User: The target is a DUF1330 domain-containing protein from a Rhodospirillaceae bacterium.

Target sequence: MACGYYVVELDVKHPEMMPRYRELIGPTLATFEGDVLAASENITHLEGEPAPLSRAVIIRFPSAEQAVAWFRSDDYAEALSIRDKACISRSYVVEGM

Starting minibinder: MEEILRALEKALGEMGRAMGLDEVGRREAEELLRALREGRFRSAEEVLRRIEELKERNRHMPRNAWHAAVYRDLLDLMAARARKIAAQ

Predicted starting complex, target first:
Amino acid sequence: MACGYYVVELDVKHPEMMPRYRELIGPTLATFEGDVLAASENITHLEGEPAPLSRAVIIRFPSAEQAVAWFRSDDYAEALSIRDKACISRSYVVEGM
Amino acid sequence: MEEILRALEKALGEMGRAMGLDEVGRREAEELLRALREGRFRSAEEVLRRIEELKERNRHMPRNAWHAAVYRDLLDLMAARARKIAAQ
Repeated sequence: MACGYYVVELDVKHPEMMPRYRELIGPTLATFEGDVLAASENITHLEGEPAPLSRAVIIRFPSAEQAVAWFRSDDYAEALSIRDKACISRSYVVEGM
Repeated sequence: MEEILRALEKALGEMGRAMGLDEVGRREAEELLRALREGRFRSAEEVLRRIEELKERNRHMPRNAWHAAVYRDLLDLMAARARKIAAQ
């Protein structure tokens, strides 16, 4: 069964909001079986515009459908609202093999 | 320097409620707080420089990506609070 990857690039603008975000997101990842594979500011830009934001995060889910379901879930909604206020973000889901 | 210490202690408590602050991150943060209590820093700038050293170490340490990200957010919060107090 093909897994799914949620990929996000972000800049944290309001660090003071991050403790609550971290408290909320963990349980949602457990529920939807998300596994954080990368969370790094060590990014080498190779090509394309716009340049990457300062942090990249990759989360593997059992399927692309599950990744999208997590992102759109009531479970994640409060955390997402906080992330949107705290960060500038760009994200998408990629179907794996 | 006492105000900075209290602010950073509070930051560790707040982030400690998050799933994923691991033993390494907690121990390093507690060592920073101990150094503050012992009067090892002469200024907020020295505290900020130490926080940057911890961020750099975290970036190059092999560890679980989730734990690394949580610890980075703690360090960013600590730096932001130290800067705010220093600007007062």

Every structure and outcome here comes from computer prediction rather than laboratory measurement. What does R59N do in the binder's third helix?

Model: Computed binding is essentially unchanged, so the starting design remains the reference. Binder Arg59 hydrogen-bonds to Asn42 in a target loop, whereas the shorter Asn59 only rests against it. Those bonds may be dispensable, or a new salt bridge from binder Arg81 to target Glu16 may compensate.

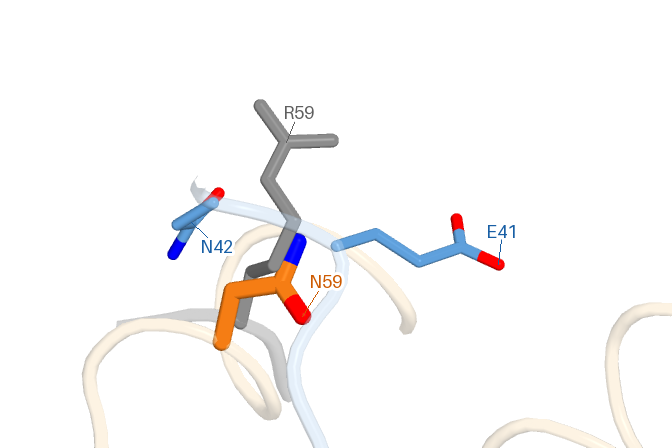
R59N beside target Glu41 and Asn42, with the old side chain gray, the new one orange and target residues blue. Dashes in these pictures mark polar contacts in a single prediction; the description keeps to bonds found in a majority of the models.

User: What about R59N+A65P+W66F?

Model: Computed binding goes down sharply, and the variant has no reliable docked position. In the reference's fourth helix, Ala65 lies on target strand residues Ala38 and Ala39, and Trp66 covers target Ile25, Leu29 and Val36. Since R59N alone is neutral, altering these neighbors together may unsettle that nonpolar patch, but neither can be singled out.

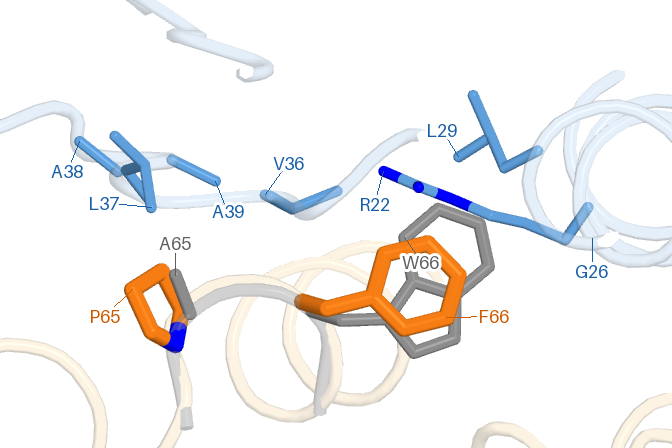
W66F and A65P, overlaid on the reference pose, near target Leu29, Val36 and Ala38.

User: And D73F, in the fourth helix?

Model: The predicted effect is strongly negative, with no dependable pose. Binder Asp73 touches target Met18 and forms salt bridges with target Arg22 and Arg55. Phenylalanine puts a bulky, uncharged ring between those positive side chains, probably removing an electrostatic anchor.

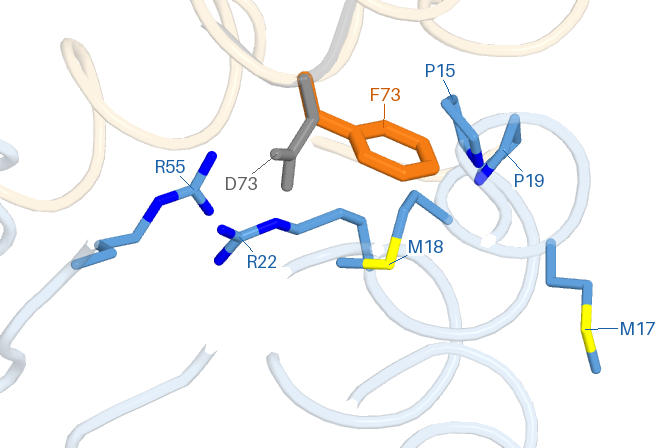
D73F, overlaid on the reference pose, among target Met18, Arg22 and Arg55.

User: How does R72K+D76S+A80V fare along the same helix?

Model: Computed binding goes far down, and the placement becomes uncertain. Binder Arg72 pairs with target Glu41 but sits near the like-charged target Arg55. Binder Asp76 is close to the similarly negative Glu41, and Ala80 grazes target Pro15. Serine should ease a repulsion and lysine keeps the charge, so these contacts offer no clear explanation.

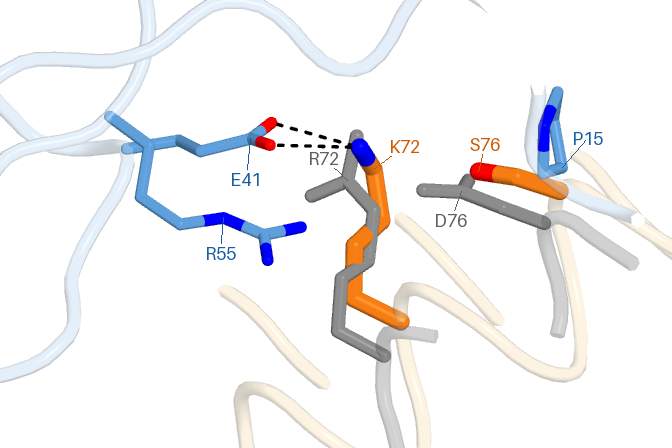
R72K and D76S with target Pro15, Glu41 and Arg55.

User: What happens with R59N+A65P+R72L?

Model: Computed binding goes up, and this variant becomes the reference. Binder Pro65 lies along target Val36, Leu37 and Ala38, a shift from where alanine sat, and proline is often comfortable at the start of a helix. Leu72 packs against target Glu41 and Arg55, giving up arginine's salt bridge but also its repulsion from Arg55. Binder Lys55 now pairs with Glu41 instead, and binder Arg81 with target Glu16, while Asn59 only skims the target loop. Any of this could help, and no single replacement can take the credit.

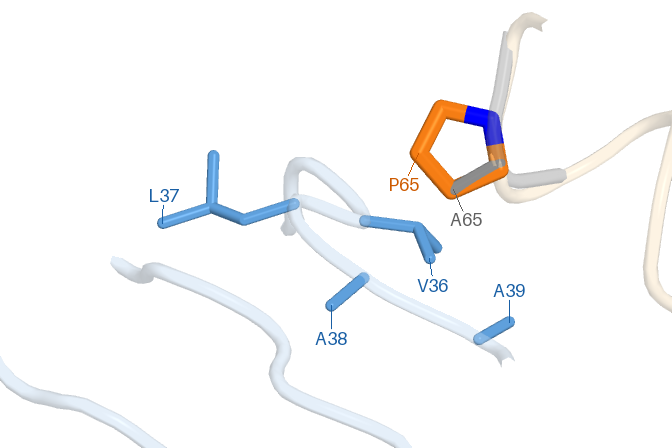
A65P against target Val36, Leu37, Ala38 and Ala39.

User: From there, what does A18E+D73E+R81K do?

Model: Its predicted effect is heavily negative, and no convincing complex forms. In the reference, first-helix Ala18 touches target Arg22, Asp73 bridges target Arg22 and Arg55, and Arg81 pairs with target Glu16. D73E and R81K preserve charge, so side-chain length and geometry may matter, although the larger, charged Glu18 could also be responsible.

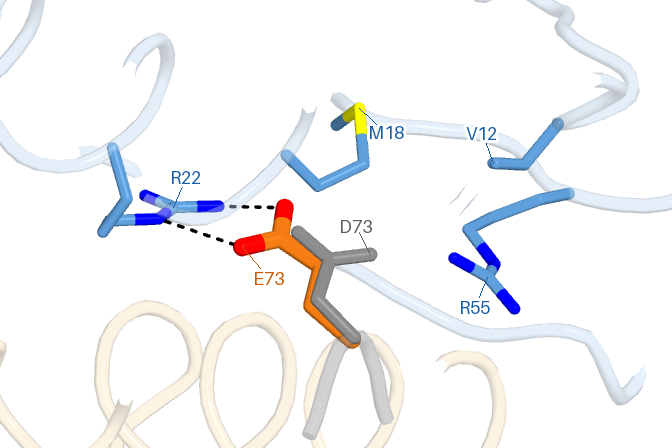
D73E near target Val12, Met18, Arg22 and Arg55.

User: How about H60R, in the third helix?

Model: The predicted effect is neutral, and the reference stays. Binder His60 only brushes target Asn42, and Arg60 finds no lasting partner, so the position seems to contribute little here.

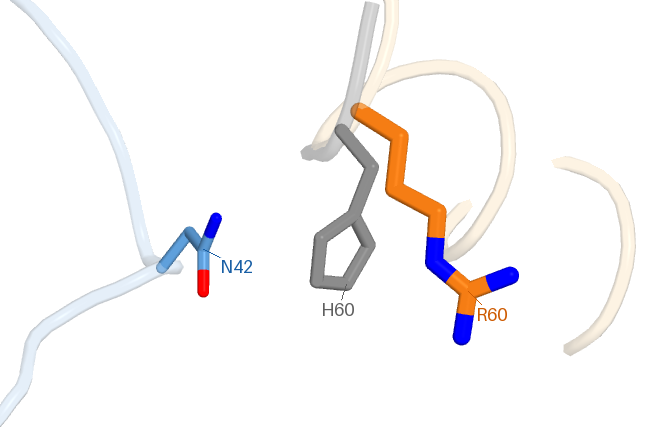
H60R beside target Asn42.

User: What comes of A18L+N59D+P65L?

Model: Computed binding goes down steeply, leaving no trustworthy pose. Leucine adds bulk where binder Ala18 meets target Arg22 and where Pro65 fits against the target strand, while Asp59 brings a negative charge near target Glu41. Crowding and repulsion are both plausible, but this variant cannot separate them.

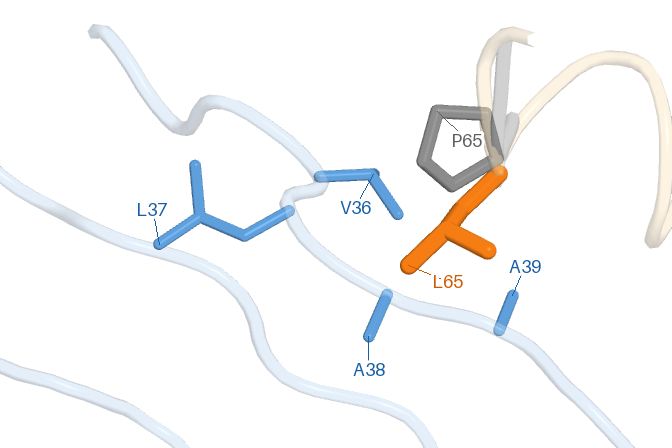
P65L, overlaid on the reference pose, beside target Val36, Leu37, Ala38 and Ala39.

User: And N59H+V70E+R81H?

Model: The predicted effect is strongly negative. Binder His59 gains a hydrogen bond to target Asn42, but Glu70 hardly reaches target Arg22, which Val70 packed against, and His81 loses the salt bridge to target Glu16. Binder Met15 and Ala18 also leave Arg22. These losses probably outweigh the new bond, and placing an acid near an arginine does not guarantee a salt bridge.

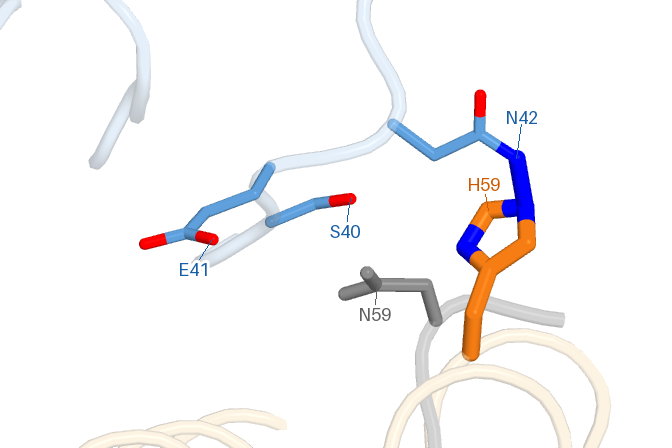
N59H with target Ser40, Glu41 and Asn42.

User: What does W66F do by itself?

Model: Computed binding goes up, making this the new reference. Binder Trp66 touches target Arg22, Ile25, Gly26 and Val36. Phe66 keeps Gly26 and Val36, leaves Arg22 and Ile25, and reaches Leu29. The smaller, wholly nonpolar ring seems to fit better where the target's helix meets its strand. The same replacement appeared in a much poorer variant that still had Arg72, so its value apparently depends on its surroundings.

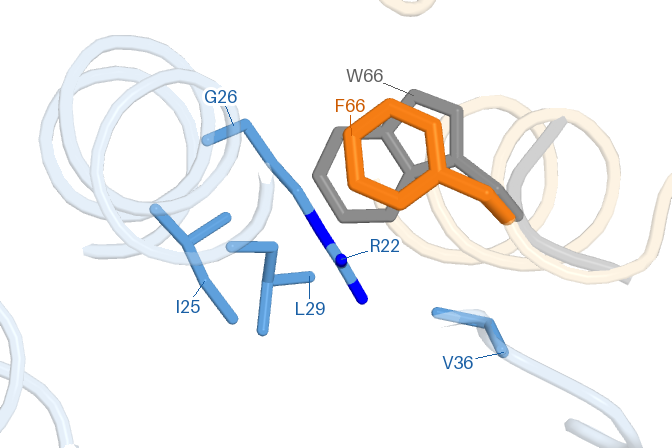
W66F among target Arg22, Ile25, Gly26, Leu29 and Val36.

User: What about E3R+M19G+V24E?

Model: The predicted effect is positive, and all three replacements carry into the reference. Binder positions 3 and 24, in the first and second helices, make no sustained target contact before or after. In the loop between, Met19 had none either, and Gly19 just grazes target Arg22. Binder Ala18 gains contact with target Pro19, while binder Arg17 loses its salt bridge to target Glu23. Glycine may let the loop settle differently, but the contacts do not really explain the gain.

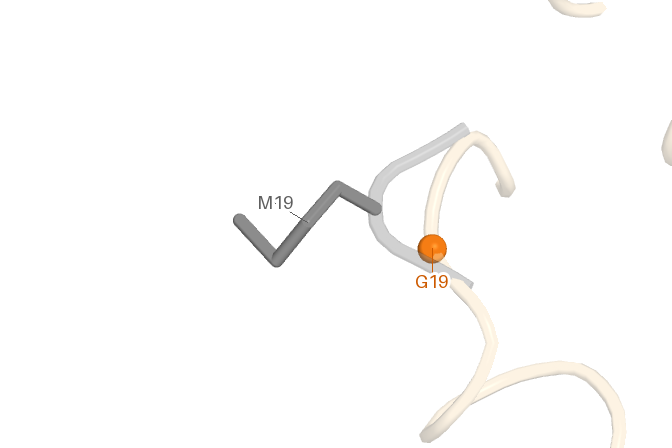
M19G in the binder, with no target residue close enough to be drawn.

User: How does L72I+D73M+R81W compare?

Model: Computed binding goes down drastically, and the binder has no well-defined placement. Met73 cannot reproduce aspartate's salt bridges to target Arg22 and Arg55, nor Trp81 arginine's bridge to target Glu16. Ile72 also changes the shape presented to target Glu41 and Arg55. The lost charges are a likely cause, consistent with D73F.

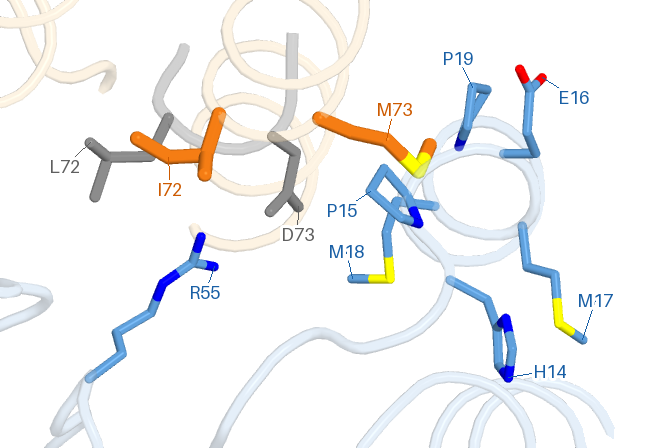
D73M and L72I, overlaid on the reference pose, near target Met18, Pro19 and Arg55.

User: What does K55L do in the third helix?

Model: This one replacement has a large negative predicted effect, with no reliable pose. Binder Lys55 forms a salt bridge with target Glu41, which leucine cannot do. With Arg72 already gone, the lysine is probably needed as that glutamate's positive partner.

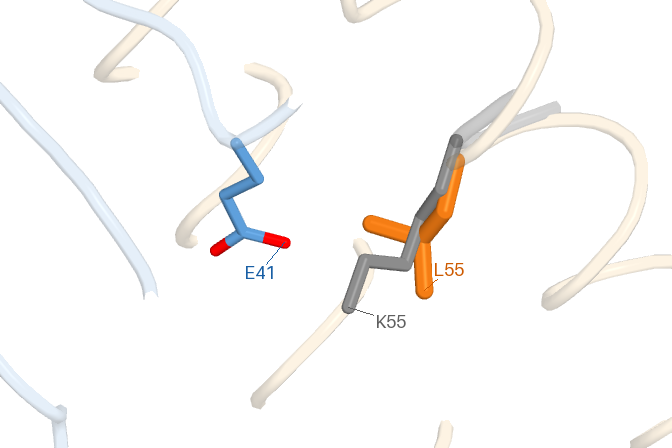
K55L, overlaid on the reference pose, beside target Glu41.

User: And M15F+A18P+G19M, around the end of the first helix?

Model: Computed binding goes down. Binder Met15 touches target Pro19 and Arg22, but Phe15 keeps only Pro19. Pro18 loses alanine's contacts with target Pro19 and Glu23, and may distort the helix. The restored binder Met19 lies against target Pro19, Arg22 and Glu23, yet that does not rescue the variant.

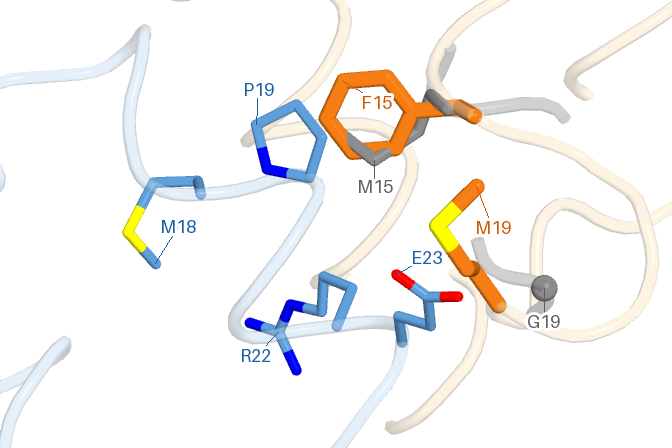
M15F and G19M with target Met18, Pro19, Arg22 and Glu23.

User: What is the result of M15F+P65I+D73A?

Model: The predicted effect is severely negative, and no credible pose emerges. Binder Ala73 gives up the salt bridges to target Arg22 and Arg55, Ile65 replaces the compact proline on the target strand, and Phe15 adds a ring near target Pro19. Losing Asp73 could be enough, though the others may contribute.

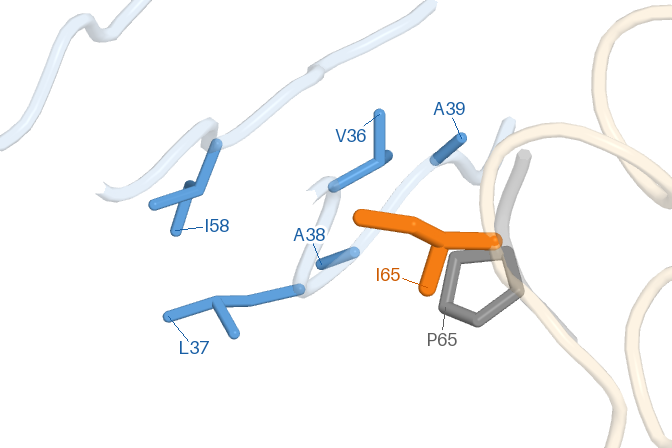
P65I, overlaid on the reference pose, near target Val36, Leu37, Ala38 and Ile58.

User: What about V70F, in the fourth helix?

Model: Computed binding goes down sharply. Binder Phe70 rests on target Arg22 as valine did, but binder Ala18 leaves target Pro19 and the bridge from binder Arg81 to target Glu16 disappears. The larger ring may nudge the binder out of position.

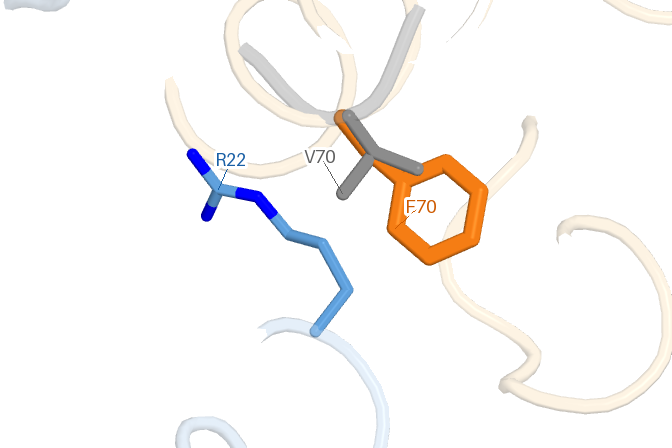
V70F against target Arg22.

User: And L77I, further along that helix?

Model: The predicted effect is strongly negative. Both side chains touch target Pro15, Glu16 and Pro19, and the only contact lost is between binder Ala80 and Pro15. That hardly accounts for so large a drop. Isoleucine branches closer to the backbone, which may suit the helix or this surface less well.

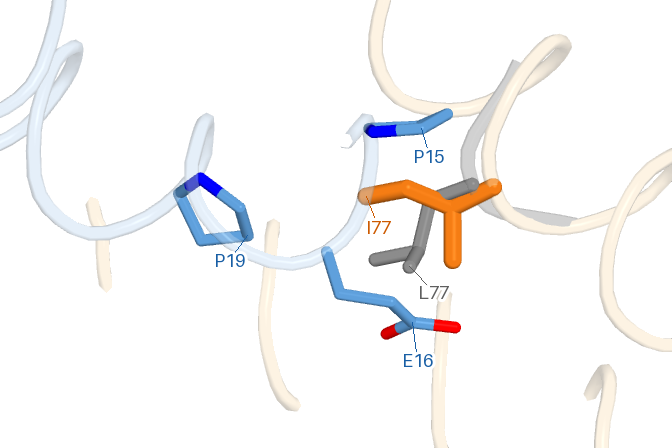
L77I with target Pro15, Glu16 and Pro19.

User: How does A18I+N59R+F66W do?

Model: Computed binding goes far down. Binder Trp66 shifts toward target Arg22 and Ile25, abandoning Leu29 and Val36. Ile18 adds contact with Arg22 while binder Met15 and Val70 lose theirs, and Arg59 touches target Asn42 without its original hydrogen bonds. Undoing W66F probably costs something, and crowding around Arg22 may add to it.

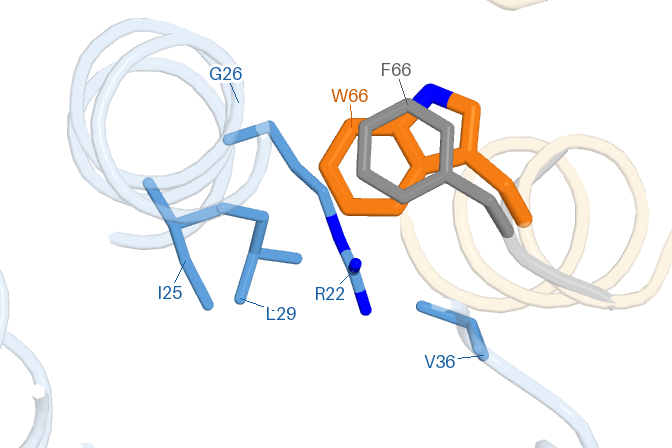
F66W among target Arg22, Ile25, Gly26, Leu29 and Val36.

User: What about M15F+N59R+R81K?

Model: The predicted effect is negative. Binder Phe15 retains target Pro19 and Arg22 and adds Met18, while Arg59 touches target Asn42 as asparagine did. However, Lys81 does not hold arginine's salt bridge to target Glu16, and binder Lys55 loses its bridge to target Glu41. Those losses may outweigh the extra packing.

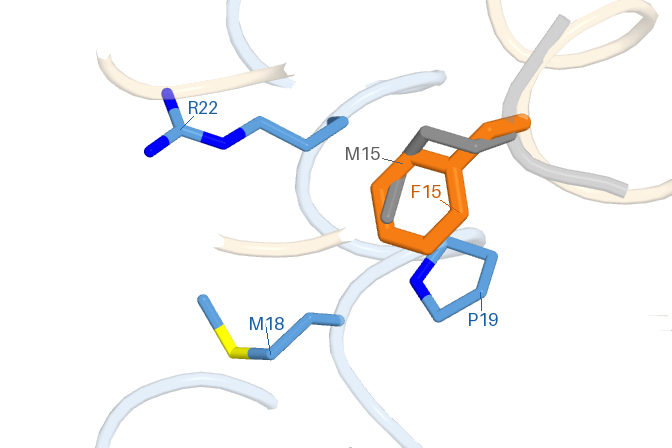
M15F with target Met18, Pro19 and Arg22.

User: Which design comes out best, and what does this target want from a binder?

Model: The best is the reference carrying E3R+M19G+V24E+R59N+A65P+W66F+R72L. Its computed binding is far above that of the starting design, and its interface is predicted with confidence.

Final sequence: MERILRALEKALGEMGRAGGLDEEGRREAEELLRALREGRFRSAEEVLRRIEELKERNNHMPRNPFHAAVYLDLLDLMAARARKIAAQ

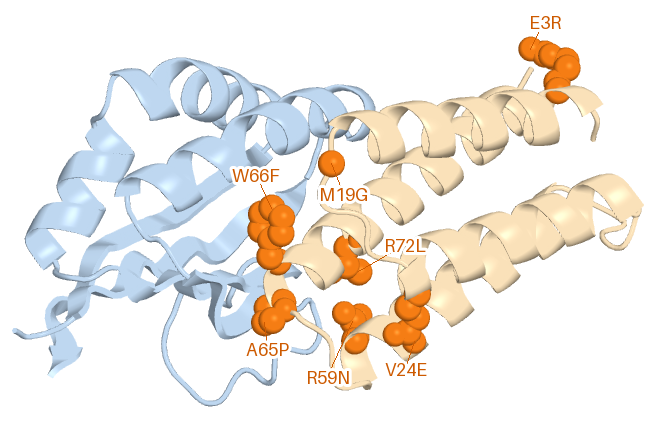
The whole final complex, with the target pale blue, the binder pale orange and side chains that differ from the start as orange spheres.

The predictions favor an interface carried by the binder's fourth helix, with well-placed charges. Binder Asp73 bridges target Arg22 and Arg55, supported by Asp76 at Arg55, and every variant replacing Asp73 loses its pose. Target Glu41 wants a positive partner, here binder Lys55. Binder Arg81 pairs with target Glu16, although its importance is never tested alone.

For packing, the predictions favor binder Phe66 over tryptophan against target Gly26, Leu29 and Val36, a small Val70 against target Arg22, and Leu77 over target Pro15, Glu16 and Pro19. Binder Pro65 on the target strand, Leu72 beside target Glu41 and Arg55, and Met15 and Ala18 on the target helix also suit the model, though that evidence comes from combined replacements. Binder positions 59 and 60 appear more tolerant.

The changes to avoid are removing the charges at binder positions 55 and 73, putting a large ring at 70, and assuming that a similar side chain, such as isoleucine for Leu77, will preserve predicted binding.